# Editing a minibinder against an Actinomadura acyl carrier protein

The target was an acyl carrier protein from Actinomadura.

Target sequence: MNPPTVPSTTVALVRDVLVDALRIDPGQVEDHARWSALPGMESRTLYVAVHDIEDRLGVELPLDRLIVTRTVLELAGVVHRAVQGGKPR

Starting binder: NDEYFYSIIGFIELIDLLIKSGNIKSAKRYLKQLKKYLKKNGITDEEIEEMVKYLEEKLKKEEKKQ

Modelled complex:
Amino acid sequence: MNPPTVPSTTVALVRDVLVDALRIDPGQVEDHARWSALPGMESRTLYVAVHDIEDRLGVELPLDRLIVTRTVLELAGVVHRAVQGGKPR
Amino acid sequence: NDEYFYSIIGFIELIDLLIKSGNIKSAKRYLKQLKKYLKKNGITDEEIEEMVKYLEEKLKKEEKKQ
Repeated sequence: MNPPTVPSTTVALVRDVLVDALRIDPGQVEDHARWSALPGMESRTLYVAVHDIEDRLGVELPLDRLIVTRTVLELAGVVHRAVQGGKPR
Repeated sequence: NDEYFYSIIGFIELIDLLIKSGNIKSAKRYLKQLKKYLKKNGITDEEIEEMVKYLEEKLKKEEKKQ
């Protein structure tokens, strides 16, 4: 299987932000689990996490790409593409 | 549907939170992004439009406070 290459550092950043936003254990943030499987996840919390990521990295994540993500790994892919695209906010 | 709820209502809530916390610059950027998204996708729901107007008025009030 050849999944899209997302740097482990990008995935780790997304995981760390979600751990902080949800106030849960890092082990509860599985890369392939759906958002609904994360304890306490709701749309507002997800968007707060997105804002934190954008702020840390100085990028703008496109809303139409964000809304189709279902997992940490998929969100990390959106983040990686935004960093590579060089679109500052 | 659930996808719209997560993308629109939650996003409106983020913008409202940013206004309340004084992060007016980010709130304005996200509101602009939201309005562009709604136009691109032809979303004309009256309740969403009312929420956008609410956010615009709230932003104007907070800008006057500095």

All structures and outcomes here were computed, so every gain or loss reflects a prediction about the interface rather than a measured affinity.

## Mutant 1

Glu13Leu/Leu17Ile/Gln33Leu gave a large predicted loss against the starting binder, which remained the parent (the best design so far). In the binder's first helix, Glu13 had rested against target Arg44, and Leu17 had grazed target Val48. Gln33, in the second helix, had hydrogen-bonded to the backbone of target Leu61. A leucine side chain cannot make that bond, but the mutant had no reliable modelled pose to show which edit mattered.

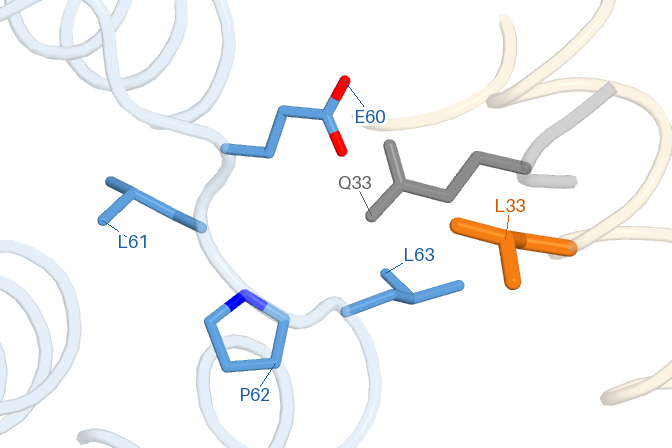
Gln33Leu, with the old side chain in gray, the new one in orange, and target Glu60, Leu61, Pro62 and Leu63 in blue. Only one of the repeated predictions is pictured each time, with dashes for its possible hydrogen bonds; the text counts only contacts that most of the models share.

## Mutant 2

Glu3Ala/Tyr6Leu improved predicted binding and became the parent. Both edits lay in the binder's N-terminal loop, where position 3 made no lasting target contact before or after. Tyr6 had only brushed target Ser43 and Tyr47, whereas Leu6 settled against those residues plus Leu46 and Ile67. Binder Phe5 also gained packing on target Ser43 and Leu46. Leucine probably fitted this largely hydrophobic patch better and helped seat the loop, though it was not tested alone.

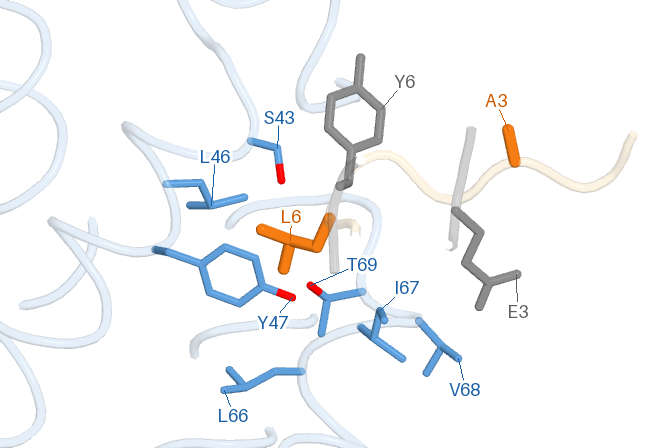
Tyr6Leu and Glu3Ala, with target residues including Ser43, Leu46, Tyr47 and Ile67.

## Mutant 3

With Leu17Tyr/Gln33Arg/Tyr37Phe, predicted binding fell sharply, and the parent was kept. Binder Arg33 retained the bond to target Leu61 and formed salt bridges with target Glu54 and Glu60. However, binder Arg29 lost its own bridge to Glu54, suggesting that the arginines competed. Further along the second helix, Phe37 held target Leu63 and Asp64 but lost Ile67, while binder Tyr17 found no steady partner.

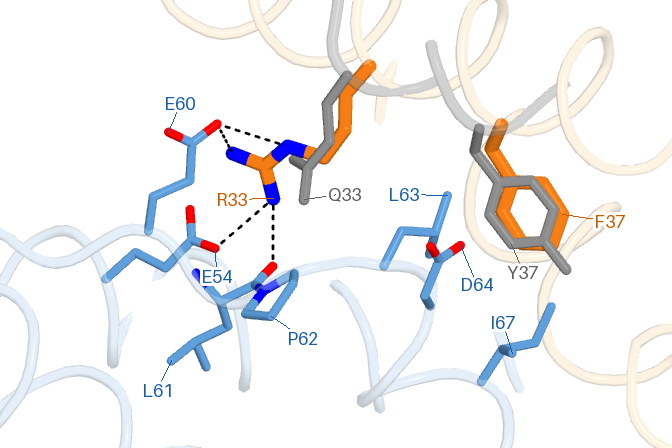
Gln33Arg and Tyr37Phe, with target residues including Glu54, Glu60, Leu63 and Ile67.

## Mutant 4

Leu18Phe/Tyr30Trp/Tyr37Phe was expected to be a much weaker binder and was dropped. The parent's Leu18 and Tyr30 had met target His51 from the first and second helices, with Tyr30 hydrogen-bonding to both His51 and target Glu54. Tryptophan is bulkier and lacks the hydroxyl, so it may have upset this arrangement, although the complex could not be modelled with confidence.

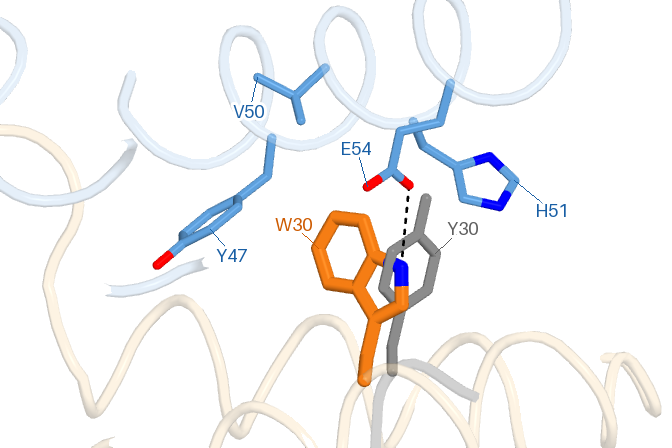
Tyr30Trp beside target Tyr47, Val50, His51 and Glu54.

## Mutant 5

Leu18Ala/Lys40Arg greatly reduced predicted binding, leaving the parent in place. Alanine removed most of the side chain that had leaned on target His51. Binder Lys40 had formed a salt bridge with target Asp64, which arginine could in principle preserve. That made the truncation the likelier cause, but there was no dependable pose to check.

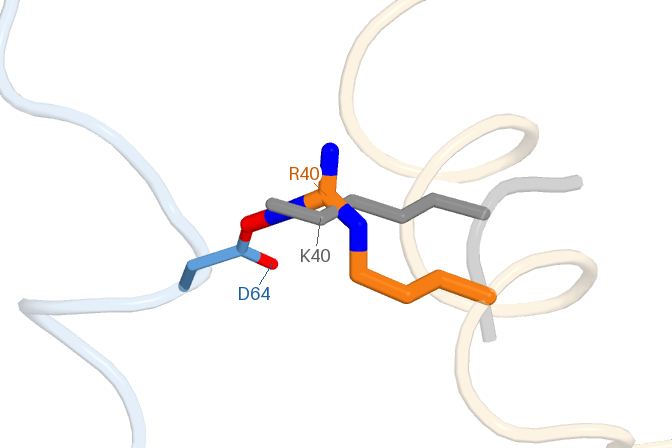
Lys40Arg with target Asp64.

## Mutant 6

Leu14Ala/Tyr30Ser produced a large predicted loss and was discarded. From the binder's first helix, Leu14 had spanned target Tyr47, Val48 and His51, whereas Ala14 reached only Tyr47. Binder Ser30 kept none of tyrosine's packing or hydrogen bonds with target His51 and Glu54, and the binder's loop lost packing too. Both replacements were probably too short to cover this target helix.

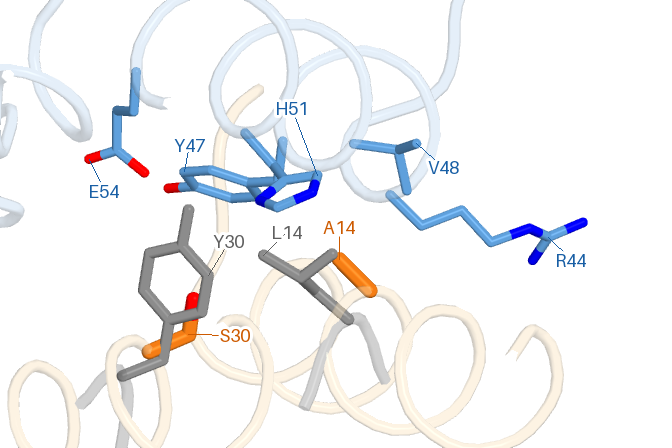
Leu14Ala and Tyr30Ser, with target Arg44, Tyr47, Val48, His51 and Glu54.

## Mutant 7

For Phe11Asn/Gln33Asn, predicted binding was reduced, so the parent stood. Phe11, in the binder's first helix, had touched target Tyr47 and Leu63, but Asn11 kept only Tyr47. Binder Asn33, a methylene shorter than glutamine, lost the bond to target Leu61 and scarcely reached Leu63. Together the edits probably left that hydrophobic leucine poorly covered.

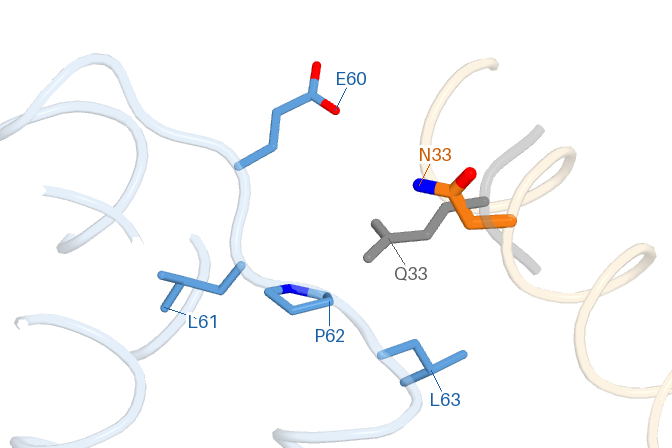
Gln33Asn next to target Glu60, Leu61, Pro62 and Leu63.

## Mutant 8

Asp2Pro/Leu17Ile/Glu50Lys brought a predicted gain, and all three edits joined the parent. Where binder Leu17 had skimmed target Val48, Ile17 packed against target Arg44, whose long side chain offers some nonpolar surface. Binder positions 2, in the loop, and 50, in the third helix, had no stable target contact either way. The new packing may have helped, but so might indirect effects of the other edits, and Leu17Ile had also been part of the predicted loss in mutant 1.

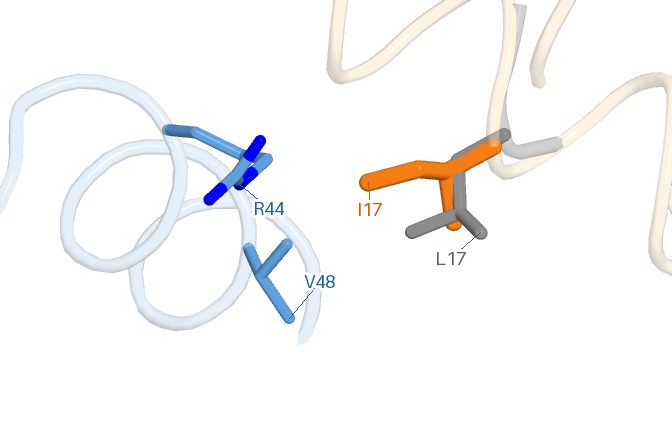
Leu17Ile with target Arg44 and Val48.

## Mutant 9

Glu13Lys/Leu14Ile was predicted to bind far more weakly and was not kept. Binder position 13 still lay against target Arg44, and position 14 against target Tyr47 and Val48. Lysine, however, put a positive charge beside arginine, and beta-branched isoleucine may have shifted the fit. Binder Tyr30 lost its hydrogen bond to target His51, while binder Gln33 switched from the backbone of target Leu61 to that of Leu63.

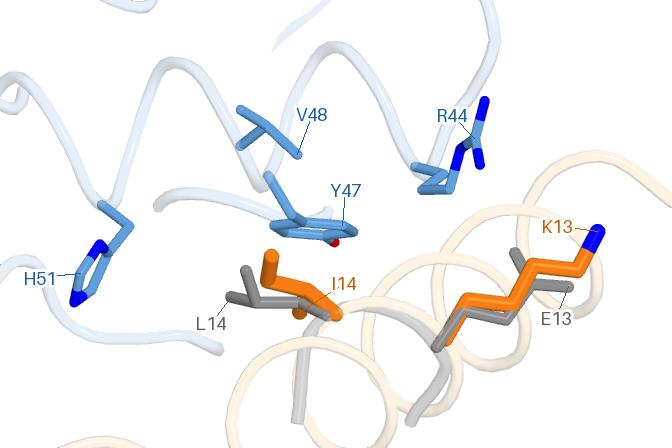
Leu14Ile and Glu13Lys, with target Arg44, Tyr47, Val48 and His51.

## Mutant 10

Leu6Phe/Asn23Ser/Gln33Arg led to a steep predicted loss, and the parent was retained. Binder Phe6 reached target Trp35 and Val50 but gave up packing on Ser43, as did binder Phe5. Binder Arg33 again paired with target Glu54 and Glu60 while binder Arg29 lost its bridge. In a binder loop, Ser23 lost asparagine's faint touch on target His51. The new contacts apparently did not make up for the displaced ones.

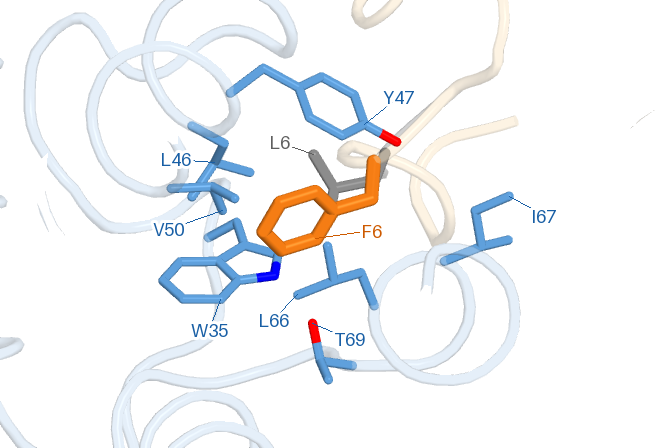
Leu6Phe among target residues including Trp35, Leu46, Tyr47 and Val50.

## Mutant 11

Leu6Phe/Ile8Met/Phe11Tyr left predicted binding much reduced and was set aside. In the binder's first helix, Met8 made fuller contact with target Ile67, and Tyr11 kept phenylalanine's partners. Binder Phe6 sat as in mutant 10, while its neighbors lost packing: Tyr4 on target Val68, and Phe5 on target Ser43 and Leu46. The ring at position 6 may have unseated the loop.

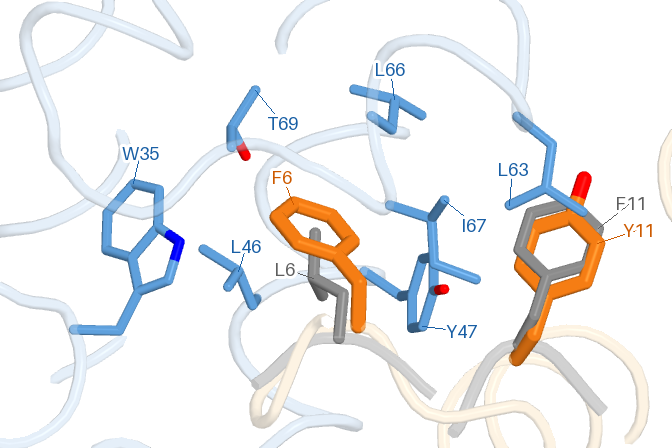
Leu6Phe and Phe11Tyr, with target residues including Trp35, Tyr47, Leu63 and Ile67.

## Mutant 12

Ser7Lys/Tyr30Leu showed a large predicted loss, so neither edit was carried forward. Ser7, in the binder's loop, had hydrogen-bonded to target Ser43 and Tyr47. Lys7 instead bonded to the backbone of target Ile67 and Thr69, and binder Phe5 came away from target Trp35, Ser36 and Met41. Binder Leu30, with no hydroxyl to offer, hardly met target His51 and Glu54. Either disruption could have accounted for the result.

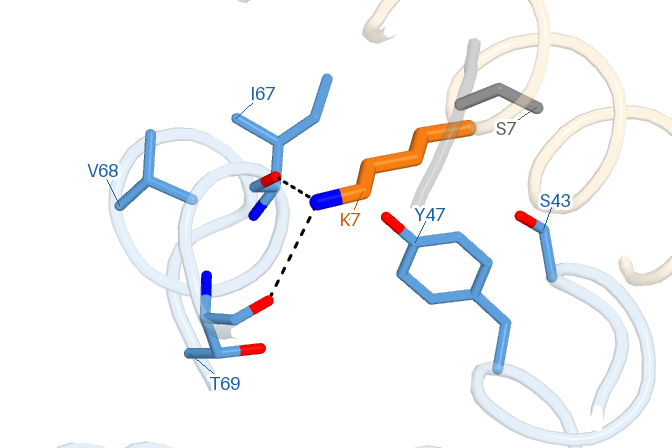
Ser7Lys with target Ser43, Tyr47, Ile67, Val68 and Thr69.

## Mutant 13

Gly10Met/Gln33Tyr was expected to bind much more weakly than the parent, which stayed. Gly10, in the binder's first helix, had lain near target Ser43, Arg44 and Tyr47, perhaps leaving no room for methionine. Tyrosine was also unlikely to reproduce glutamine's bond to target Leu61. Without a trustworthy pose, both explanations remained guesses.

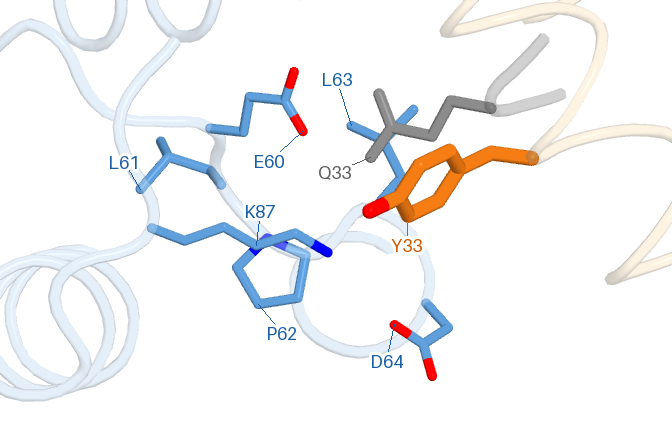
Gln33Tyr with target residues including Glu60, Leu61, Leu63 and Lys87.

## Mutant 14

With Ile17Leu/Leu18Phe/Tyr37Leu, predicted binding dropped heavily, and the edits were rejected. Restoring binder Leu17 gave up the packing on target Arg44, and binder Leu37 no longer reached target Ile67, although binder Phe18 still met target His51. Binder Ser7 also lost its bonds to target Ser43. Several separate losses may have added up.

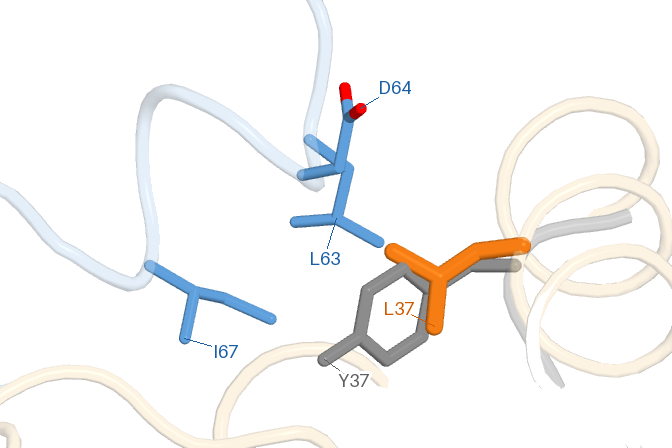
Tyr37Leu beside target Leu63, Asp64 and Ile67.

## Mutant 15

Leu6Phe/Glu13Asp caused a large predicted loss and did not replace the parent. Binder Asp13 kept both the negative charge and the contact with target Arg44. Binder Phe6 again reached target Trp35 and Val50, while binder Phe5 lost packing on target Ser43 and Leu46. This recurring pattern pointed to Phe6, although that edit was never made alone.

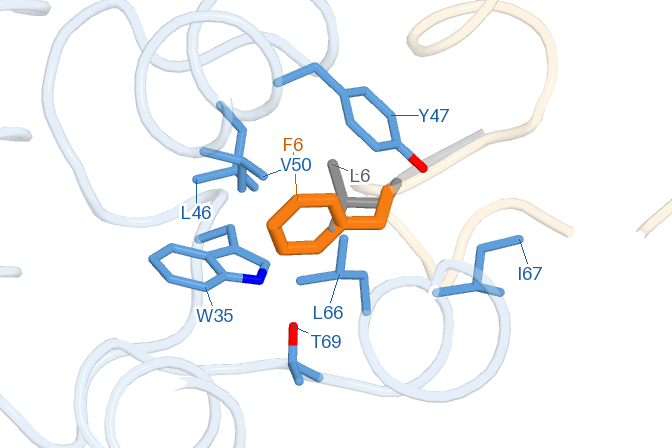
Leu6Phe with target residues including Trp35, Leu46, Val50 and Leu66.

## Mutant 16

Phe5His/Ser7Asn/Leu14Phe was predicted to be a far weaker binder, and the parent was kept. Binder Phe5 had nestled among target Trp35, Ser36, Met41, Glu42, Ser43 and Leu46, but the more polar His5 held none of them. Binder Asn7 left target Ser43 and Tyr47 for Ile67. Binder Phe14 reached target His51 while binder Leu18 lost it. The loop's lost anchorage seemed the likeliest cause.

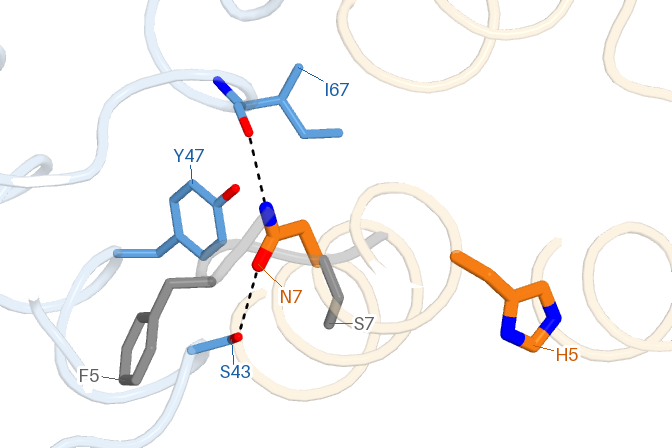
Phe5His and Ser7Asn, with the old binder laid onto the new pose, beside target Ser43, Tyr47 and Ile67.

## What the predictions favored

The best design was mutant 8, carrying Asp2Pro/Glu3Ala/Tyr6Leu/Leu17Ile/Glu50Lys, a large predicted gain over the start.

Final binder: NPAYFLSIIGFIELIDILIKSGNIKSAKRYLKQLKKYLKKNGITDEEIEKMVKYLEEKLKKEEKKQ

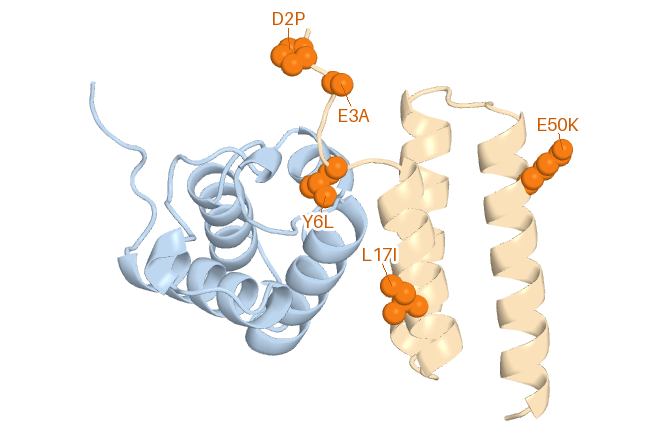
The final complex, with the target in pale blue, the binder in pale orange, and side chains that differ from the start as orange spheres.

In the binder's loop, the predictions favored aromatic Phe5 near target Trp35, aliphatic Leu6 against target Leu46, Tyr47 and Ile67, and small, polar Ser7 bonding to target Ser43. In the first helix, they favored hydrophobic Phe11, Leu14, Ile17 and Leu18 over target Arg44, Tyr47, Val48 and His51, with acidic binder Glu13 beside the arginine.

The second helix supplied polar partners: Arg29 for target Glu54, Tyr30 for target His51 and Glu54, Gln33 for the backbone of target Leu61, and Lys40 for target Asp64. Its Tyr37 covered target Leu63 and Ile67.

Because edits always came in groups, the warnings about single binder positions were inferences. The predictions disfavored mutants with histidine at 5, phenylalanine at 6, larger residues at 7 or 10, lysine at 13, alanine at 14 or 18, or any replacement tried at 30, 33 or 37. In general, they favored keeping the loop seated and the polar pairs intact over adding contacts that displaced them.